Side chains at the interface between a nanobody and a helix-turn-helix protein

The target was an HTH domain-containing protein from Anthropogastromicrobium, or possibly one domain of it: MENDCIPVNRKILYNDSLNCKEKIALIILLDTEAGSISYDHLAKKMDVTKPTAIATIKSLKDKGFLKCNLKQNRKQNGRTVTNQYFVTI

The starting binder was a nanobody (VHH): QVQLQESGGGLVQPGGSLRLSCAASGTDYRLNPRGWYRQAPGKERELVASITQGGRLKYAESVEGRFTISRDNVKNTLYLQMNSLKPEDTAMYYCRDYYYDSWGQGTQVTVSS

This is the structural model for those sequences.
Amino acid sequence: MENDCIPVNRKILYNDSLNCKEKIALIILLDTEAGSISYDHLAKKMDVTKPTAIATIKSLKDKGFLKCNLKQNRKQNGRTVTNQYFVTI
Amino acid sequence: QVQLQESGGGLVQPGGSLRLSCAASGTDYRLNPRGWYRQAPGKERELVASITQGGRLKYAESVEGRFTISRDNVKNTLYLQMNSLKPEDTAMYYCRDYYYDSWGQGTQVTVSS
């Protein structure tokens, strides 16, 4: 099997203003299909709790490294909400 | 606000090639995640190919190995290179910008002898 790799931006990897969780979250978000992911799925990919993923996203938004676009989702199955992200580095 | 303009569709023989373009205007954002969708008569719209903000590509199984999605960040343009076209590729092809949740008007691709 061929290795599955993604490019990692040095502006993220070596950024003194980012902790480890923030760096990983940005890398995951840059690789996220449609720019859209739930906190539950993000937490799973980061291997952290959901509250930790939420806090990480809040910190990234506060620092100006991430925008969240609140789209009207068609809620077919209740409260399964996905956020639309754009990394601003 | 973004406007998406598709072009490059047309009539082609089986085995032929086409290159679709989708020019985005009205935004400074050039690396938005985007994708190509298609809708054949009587069928639901389906994903053909997508590109993430970081550049990872995804293809529908039916087109993998034959189609290539790419982008030109200077021109803010998304491309779909379609090779080895088959009659079942006949559809209206749409460009989508996921961040703005916006669609183009579509361009018709018809593969017929």
């Amino acid at each position: 099997m061929e290795n599955d790799c993604i490019p990692v931006n040095r502006k993220i990897l070596y950024n003194d203003s980012l902790n480890c969780k923030e760096k990983i979250a940005l890398i995951i978000l840059l690789d996220t299909e449609a720019g859209s992911i739930s906190y539950d799925h993000l937490a799973k990919k980061m291997d952290v709790t959901k509250p930790t993923a939420i806090a990480t996203i809040k910190s990234l938004k506060d620092k100006g490294f991430l925008k969240c676009n609140l789209k009207q989702n068609r809620k077919q199955n209740g409260r399964t909400v996905t956020n639309q992200y754009f990394v601003t580095i | 606000q973004v406007q998406l303009q598709e072009s490059g569709g047309g009539l082609v023989q089986p085995g032929g090639s086409l290159r679709l373009s989708c020019a985005a205007s009205g935004t400074d954002y050039r690396l938005n995640p985007r994708g190509w969708y298609r809708q054949a008569p009587g069928k639901e719209r389906e994903l053909v190919a997508s590109i993430t903000q970081g550049g990872r590509l995804k293809y529908a199984e039916s087109v993998e190995g034959r189609f290539t999605i790419s982008r030109d960040n200077v021109k803010n343009t998304l491309y779909l290179q379609m090779n080895s076209l088959k009659p079942e590729d006949t559809a209206m092809y749409y460009c989508r910008d996921y961040y703005y949740d916006s669609w183009g008007q579509g361009t018709q691709v018809t593969v017929s002898s």

Residues are numbered sequentially along each chain, without an antibody numbering scheme. The site on the target comprised helical residues L30 and D31, the loop from T32 to G35, nearby P7, and strands carrying K67 to N69, K71 and Q84 to V87. The binder's CDR2 lay mainly against the helix and loop, while CDR1 and CDR3 reached both the loop and the strands. All structures and binding changes here were computed, and none was observed experimentally. Each mutant carried one substitution in the binder and was compared with the working design, the best sequence up to that point.

1. Following Y99P in CDR3, the complex was predicted to be less stable. The tyrosine had packed against target N69, Y85 and F86 and made a backbone hydrogen bond with N69. Proline kept only the F86 contact, and binder T52 shifted from target T32 to E33. Proline's small ring and lack of a backbone NH probably made it a poor partner for these strands.

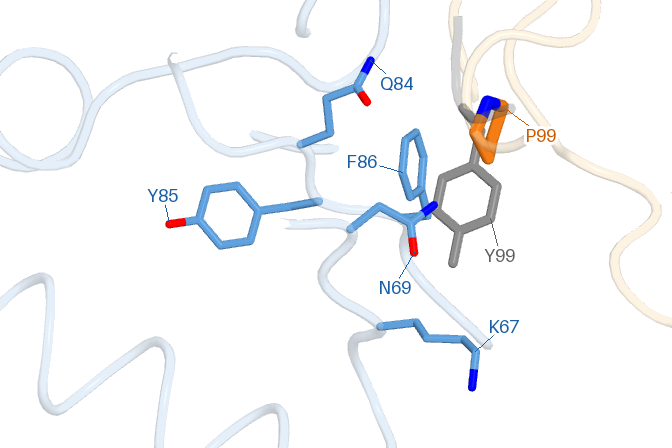
Y99P beside target K67, N69, Q84, Y85 and F86, with the old side chain gray, the new one orange and target residues blue. Each close-up shows one of several predicted models, with close polar atoms joined by dashes; the description keeps to bonds found in a majority of the models.

2. Once Y99W was in the sequence, predicted affinity was higher. Tryptophan gave up the backbone hydrogen bond with target N69, but kept the packing on N69, Y85 and F86 and extended it to K67, C68 and Q84. Its broad indole ring apparently covered enough of the two strands to outweigh that loss. This mutant became the working design.

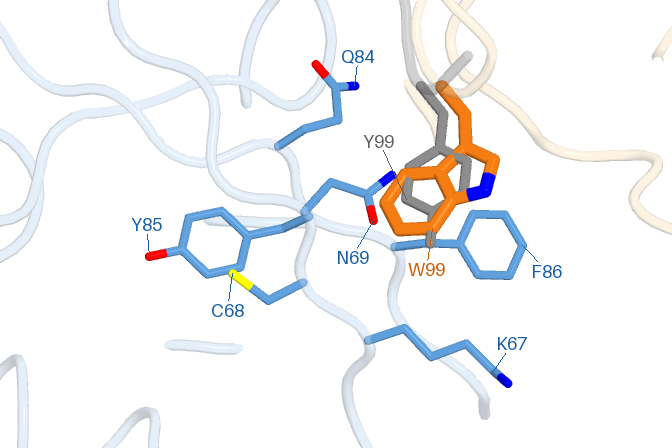
Y99W among target K67, C68, N69, Q84, Y85 and F86.

3. The modelled affinity conferred by Q53M in CDR2 trailed that of the working design. Glutamine had packed on target L30, F86 and V87 while hydrogen bonding to the V87 backbone. Methionine preserved the packing and added Y85, but lost the bond. A polar tip that could pair with the backbone seemed to be worth more than extra nonpolar contact.

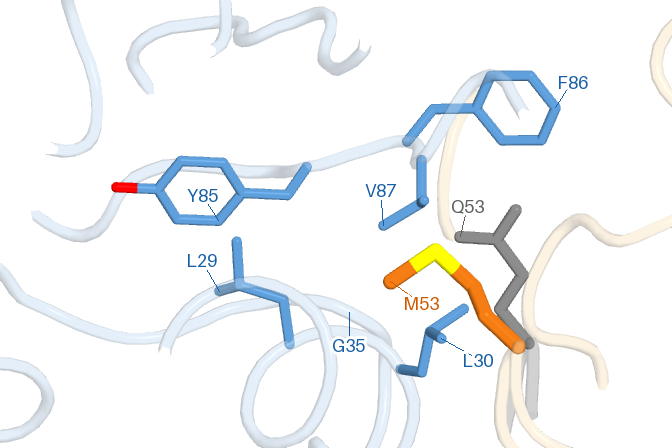
Q53M near target L30, Y85, F86 and V87.

4. When it came to Q53R, predicted binding got much worse. The mutant could not be placed reliably on the target, so its contacts were unknown. A longer, charged side chain may have been hard to accommodate where glutamine had fitted among target L30, F86 and V87.

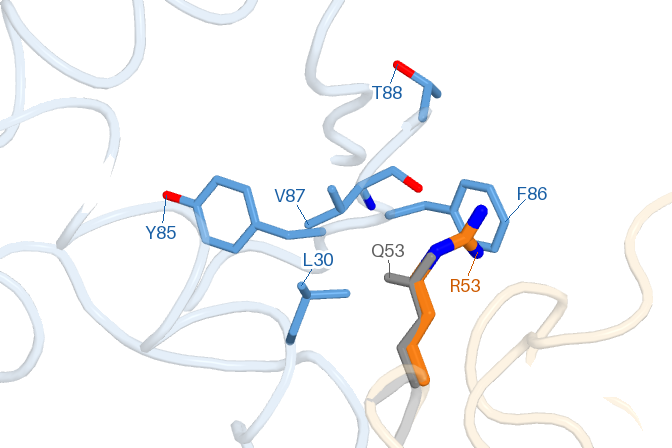
Q53R laid onto the earlier design's pose, near target L30, Y85, F86 and V87.

5. With R56I in CDR2, the computed grip on the target was looser than before. Arginine had packed on target D31, formed a salt bridge with it and hydrogen bonded to its backbone. Isoleucine touched only target I6, a hydrophobic contact that apparently could not replace the pairing with the aspartate.

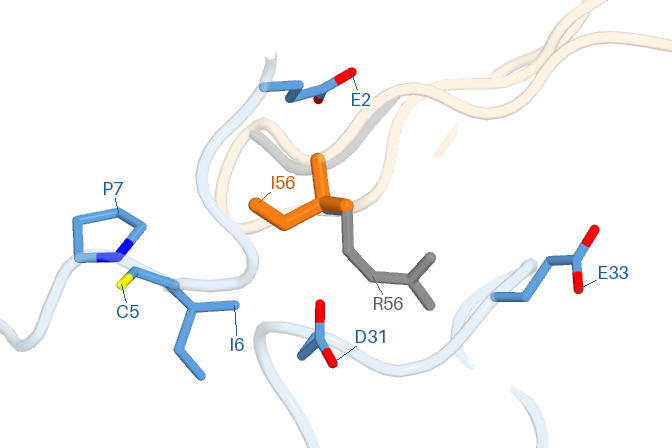
R56I near target I6, P7, D31 and E33.

6. The Y98T mutant, altered in CDR3, was predicted to bind far less strongly than the working design. Threonine packed on target A34, as tyrosine had, and added backbone hydrogen bonds with target K71 and Q84. Binder S50 and W99 also gained hydrogen bonds, to target E33 and K71 respectively, while binder K58 stopped packing on E33. These contacts did not explain so large a decline, though the aromatic ring may have helped to shape CDR3.

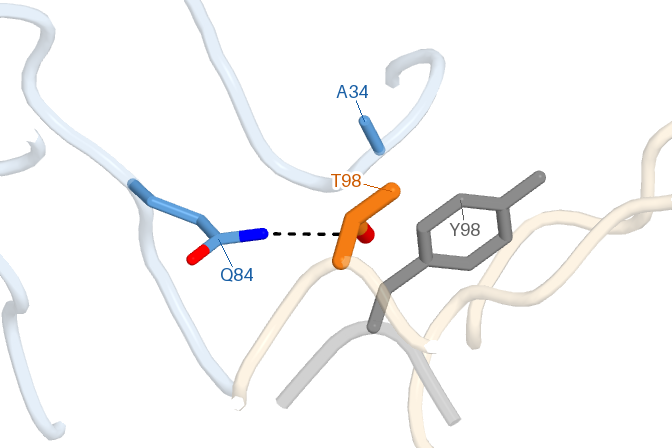
Y98T beside target A34 and Q84.

7. Following L57I in CDR2, the modelled complex was about equally stable. Neither isomer made lasting contact with the target. The neighboring binder residue K58 lost its packing on target E33, at no evident cost.

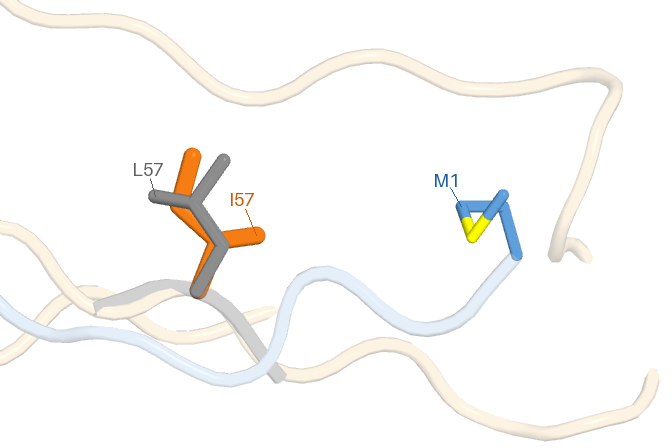
L57I with target M1.

8. Once G54D was in CDR2, expected affinity was far lower. Glycine had made a hydrogen bond from its own backbone to that of target L30. The mutant gave no dependable model of the complex. Aspartate might have crowded this close approach, and its negative charge would have lain near target D31.

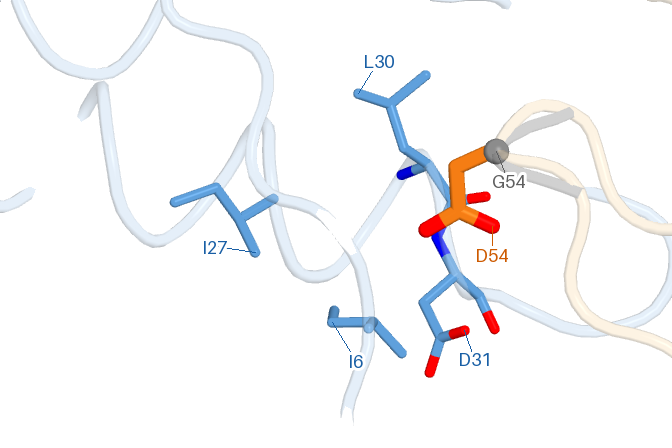
G54D laid onto the earlier design's pose, near target I6, I27, L30 and D31.

9. The predicted affinity conferred by L57K roughly equaled that of the working design. Lysine, like leucine, found no regular partner on the target. Binder K58 lost its salt bridge with target E33, while binder S50 gained a hydrogen bond to E33 and binder Y98 a backbone hydrogen bond with target Q84. These changes were either minor or offset one another.

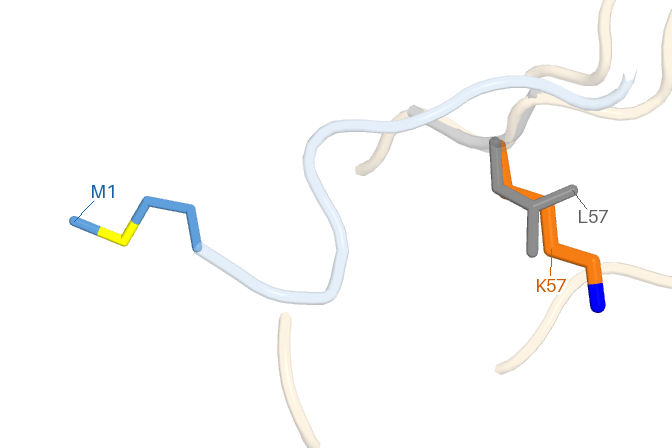
L57K with target M1.

10. As for T52H in CDR2, computed binding got much worse. Threonine had hydrogen bonded to the backbone of target L30 and packed on D31 and T32. No trustworthy binding arrangement emerged with histidine. Its ring was plausibly too bulky for a place where a small hydroxyl side chain had tucked against the end of the helix.

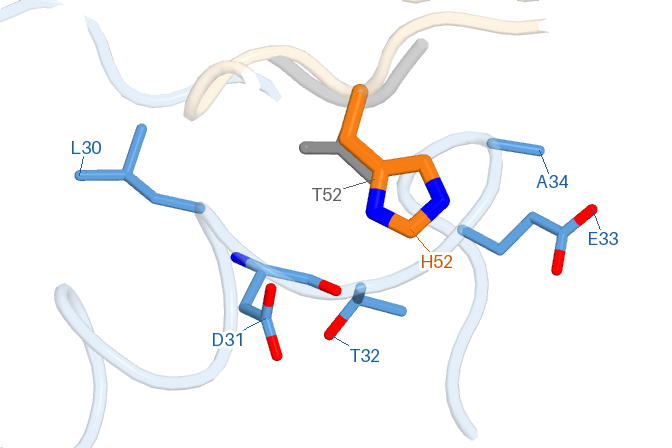
T52H beside target L30, D31, T32, E33 and A34.

11. The G54L mutant's predicted grip was far looser than the working design's. Leucine kept the backbone hydrogen bond with target L30 and added packing on I6, P7, L30 and D31, while binder P33 gained contact with target G35. The contacts alone gave no reason for the decline. Together with G54D, it suggested that this turn needed glycine, perhaps for a backbone conformation that other residues adopt only with strain.

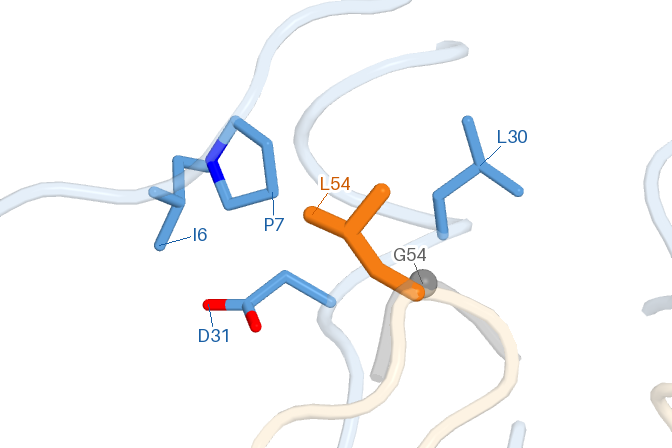
G54L among target I6, P7, L30 and D31.

12. The R56W mutant was expected to bind much less strongly than the working design. Tryptophan packed on target I6 and D31 but lost arginine's salt bridge and hydrogen bond with D31. Binder Y98 gained a backbone hydrogen bond with target Q84. As with isoleucine, nonpolar contact seemed a poor exchange for a positive charge beside the aspartate.

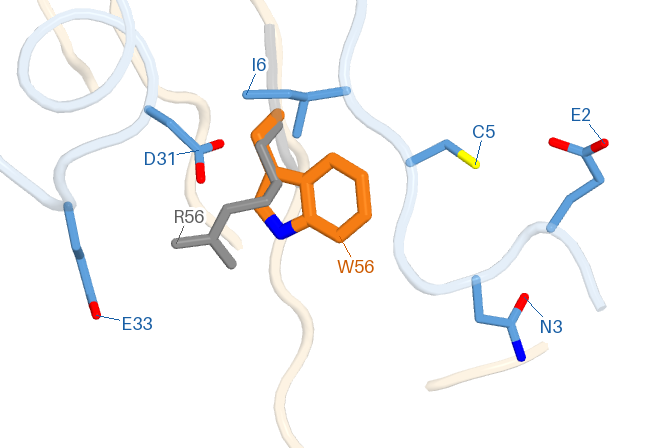
R56W near target I6, D31 and E33.

13. Following W99F, the computed complex was less stable. Phenylalanine packed on target K67, N69, Y85 and F86 and restored the backbone hydrogen bond with N69, but did not reach C68 or Q84. Here too, coverage of the strands appeared to matter more than that bond.

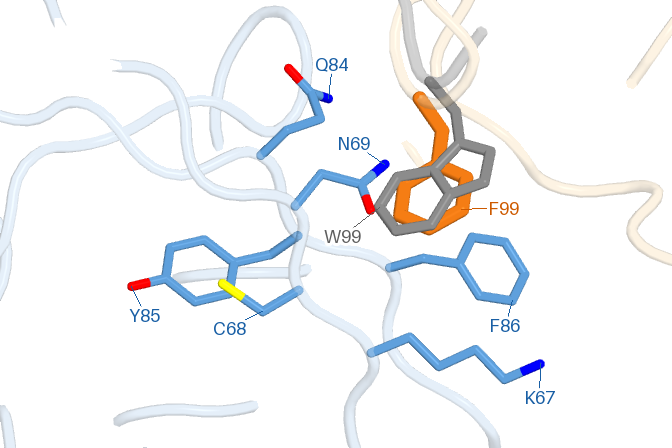
W99F among target K67, C68, N69, Q84, Y85 and F86.

14. With Y98W in the sequence, predicted affinity was essentially unchanged. Tryptophan kept the packing on target A34 and added a backbone hydrogen bond with Q84. Set beside Y98T, this suggested that a large aromatic residue mattered here, and that either ring would serve.

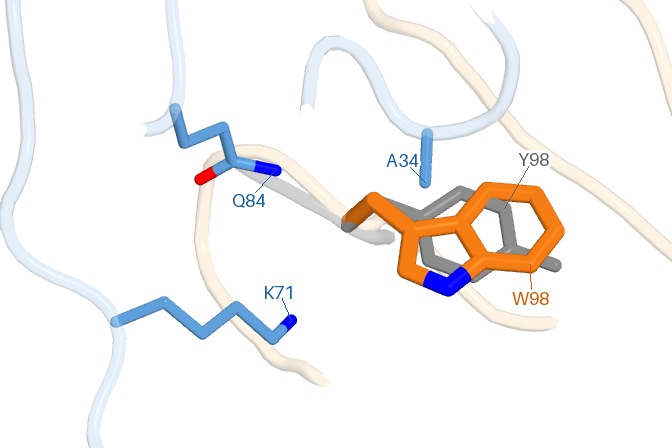
Y98W near target A34, K71 and Q84.

15. The modelled affinity conferred by K58H in CDR2 about matched that of the working design. Lysine had packed on target E33 and formed a salt bridge with it. Histidine only grazed the glutamate, and binder S50 picked up a hydrogen bond to it. As with L57K, the salt bridge looked dispensable, at least when the serine engaged E33 instead.

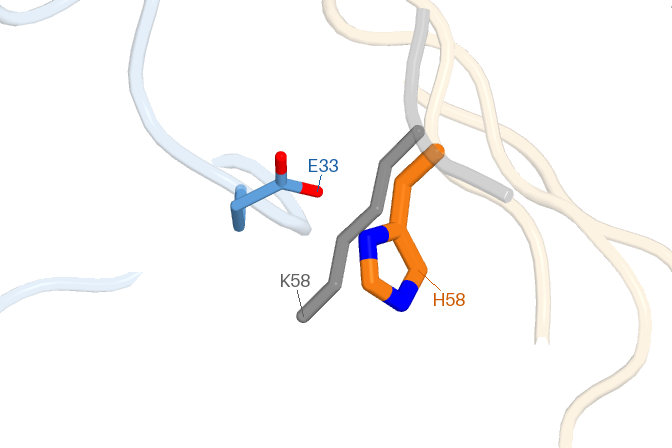
K58H beside target E33.

16. When it came to S50N in CDR2, predicted binding got better. Serine had no consistent target contact in the working design, whereas asparagine hydrogen bonded to target E33. Serine had made such a bond in some other mutants without a net gain, so the longer amide may have met the carboxylate with better geometry. S50N joined Y99W in the working design.

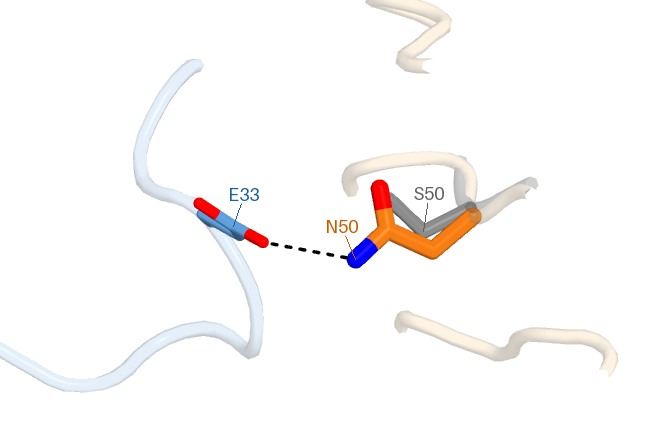
S50N beside target E33.

17. The L57P mutant's computed grip was hardly tighter or looser than before. Like leucine, proline stayed clear of the target. The position had tolerated a branched, a charged and a backbone-constraining replacement, as might be expected of a side chain outside the interface.

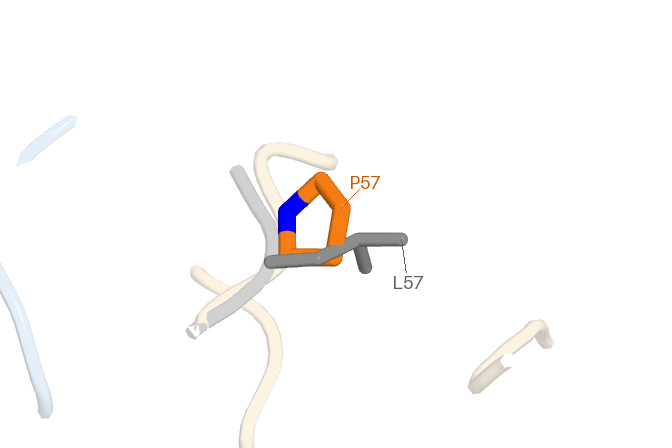
L57P, with no target residue close enough to be drawn.

18. The W99Y mutant, which restored the starting tyrosine alongside N50, was predicted to bind far less strongly than the working design. Tyrosine packed on target N69, Q84, Y85 and F86 but lost K67 and C68, and it did not recover its original backbone hydrogen bond with N69. Having neither the indole's reach nor that bond may account for the size of the drop.

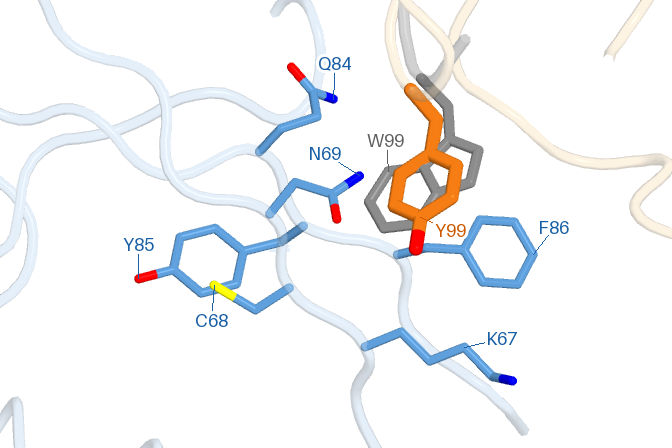
W99Y among target K67, C68, N69, Q84, Y85 and F86.

19. Following Y29I in CDR1, the predicted complex was less stable. Tyrosine had hydrogen bonded to target K67 and packed on K67 and F86. Isoleucine, shorter and without a hydroxyl, held none of these contacts. Binder W99 gained a backbone hydrogen bond with target K71, which apparently did not compensate.

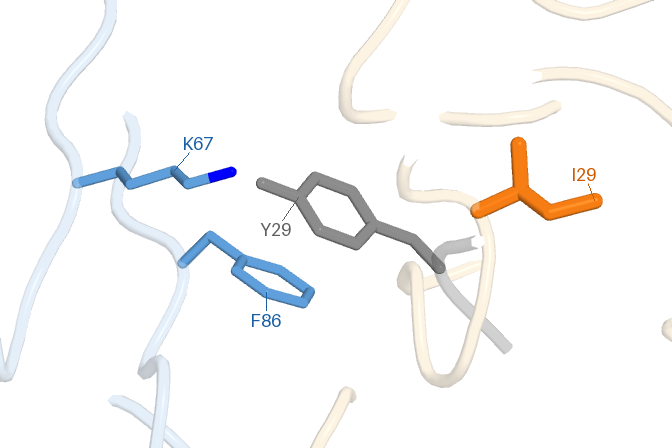
Y29I near target K67 and F86.

The best design overall carried S50N and Y99W. It was predicted to bind far better than the starting nanobody, although confidence in its modelled interface was only moderate.

Its sequence was: QVQLQESGGGLVQPGGSLRLSCAASGTDYRLNPRGWYRQAPGKERELVANITQGGRLKYAESVEGRFTISRDNVKNTLYLQMNSLKPEDTAMYYCRDYWYDSWGQGTQVTVSS

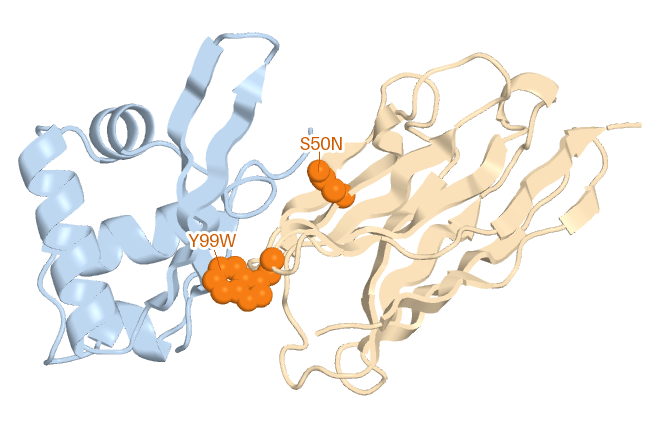
The whole final complex, with the target pale blue, the binder pale orange and the side chains that differ from the start as orange spheres.

On the target's strands, the predictions favored broad aromatic coverage. Tryptophan at binder position 99 spanned target K67 to N69 and Q84 to F86, and was preferred to tyrosine, phenylalanine and proline. Binder Y29 supported it with a ring and a hydroxyl against target K67 and F86. Binder position 98, beside target A34, accepted tyrosine or tryptophan but not threonine.

Around the target's helix and loop, the predictions favored closely fitted polar groups in CDR2: asparagine at 50 for target E33, a small threonine at 52 and glycine at 54 for the L30 backbone, glutamine at 53 for the V87 backbone, and a positively charged arginine at 56 for D31. Binder position 57 was permissive, and 58 tolerated histidine. The changes they disfavored were added bulk at 52, a side chain at 54, methionine or arginine at 53, and hydrophobic replacements at 56, even when these brought new contacts with the target.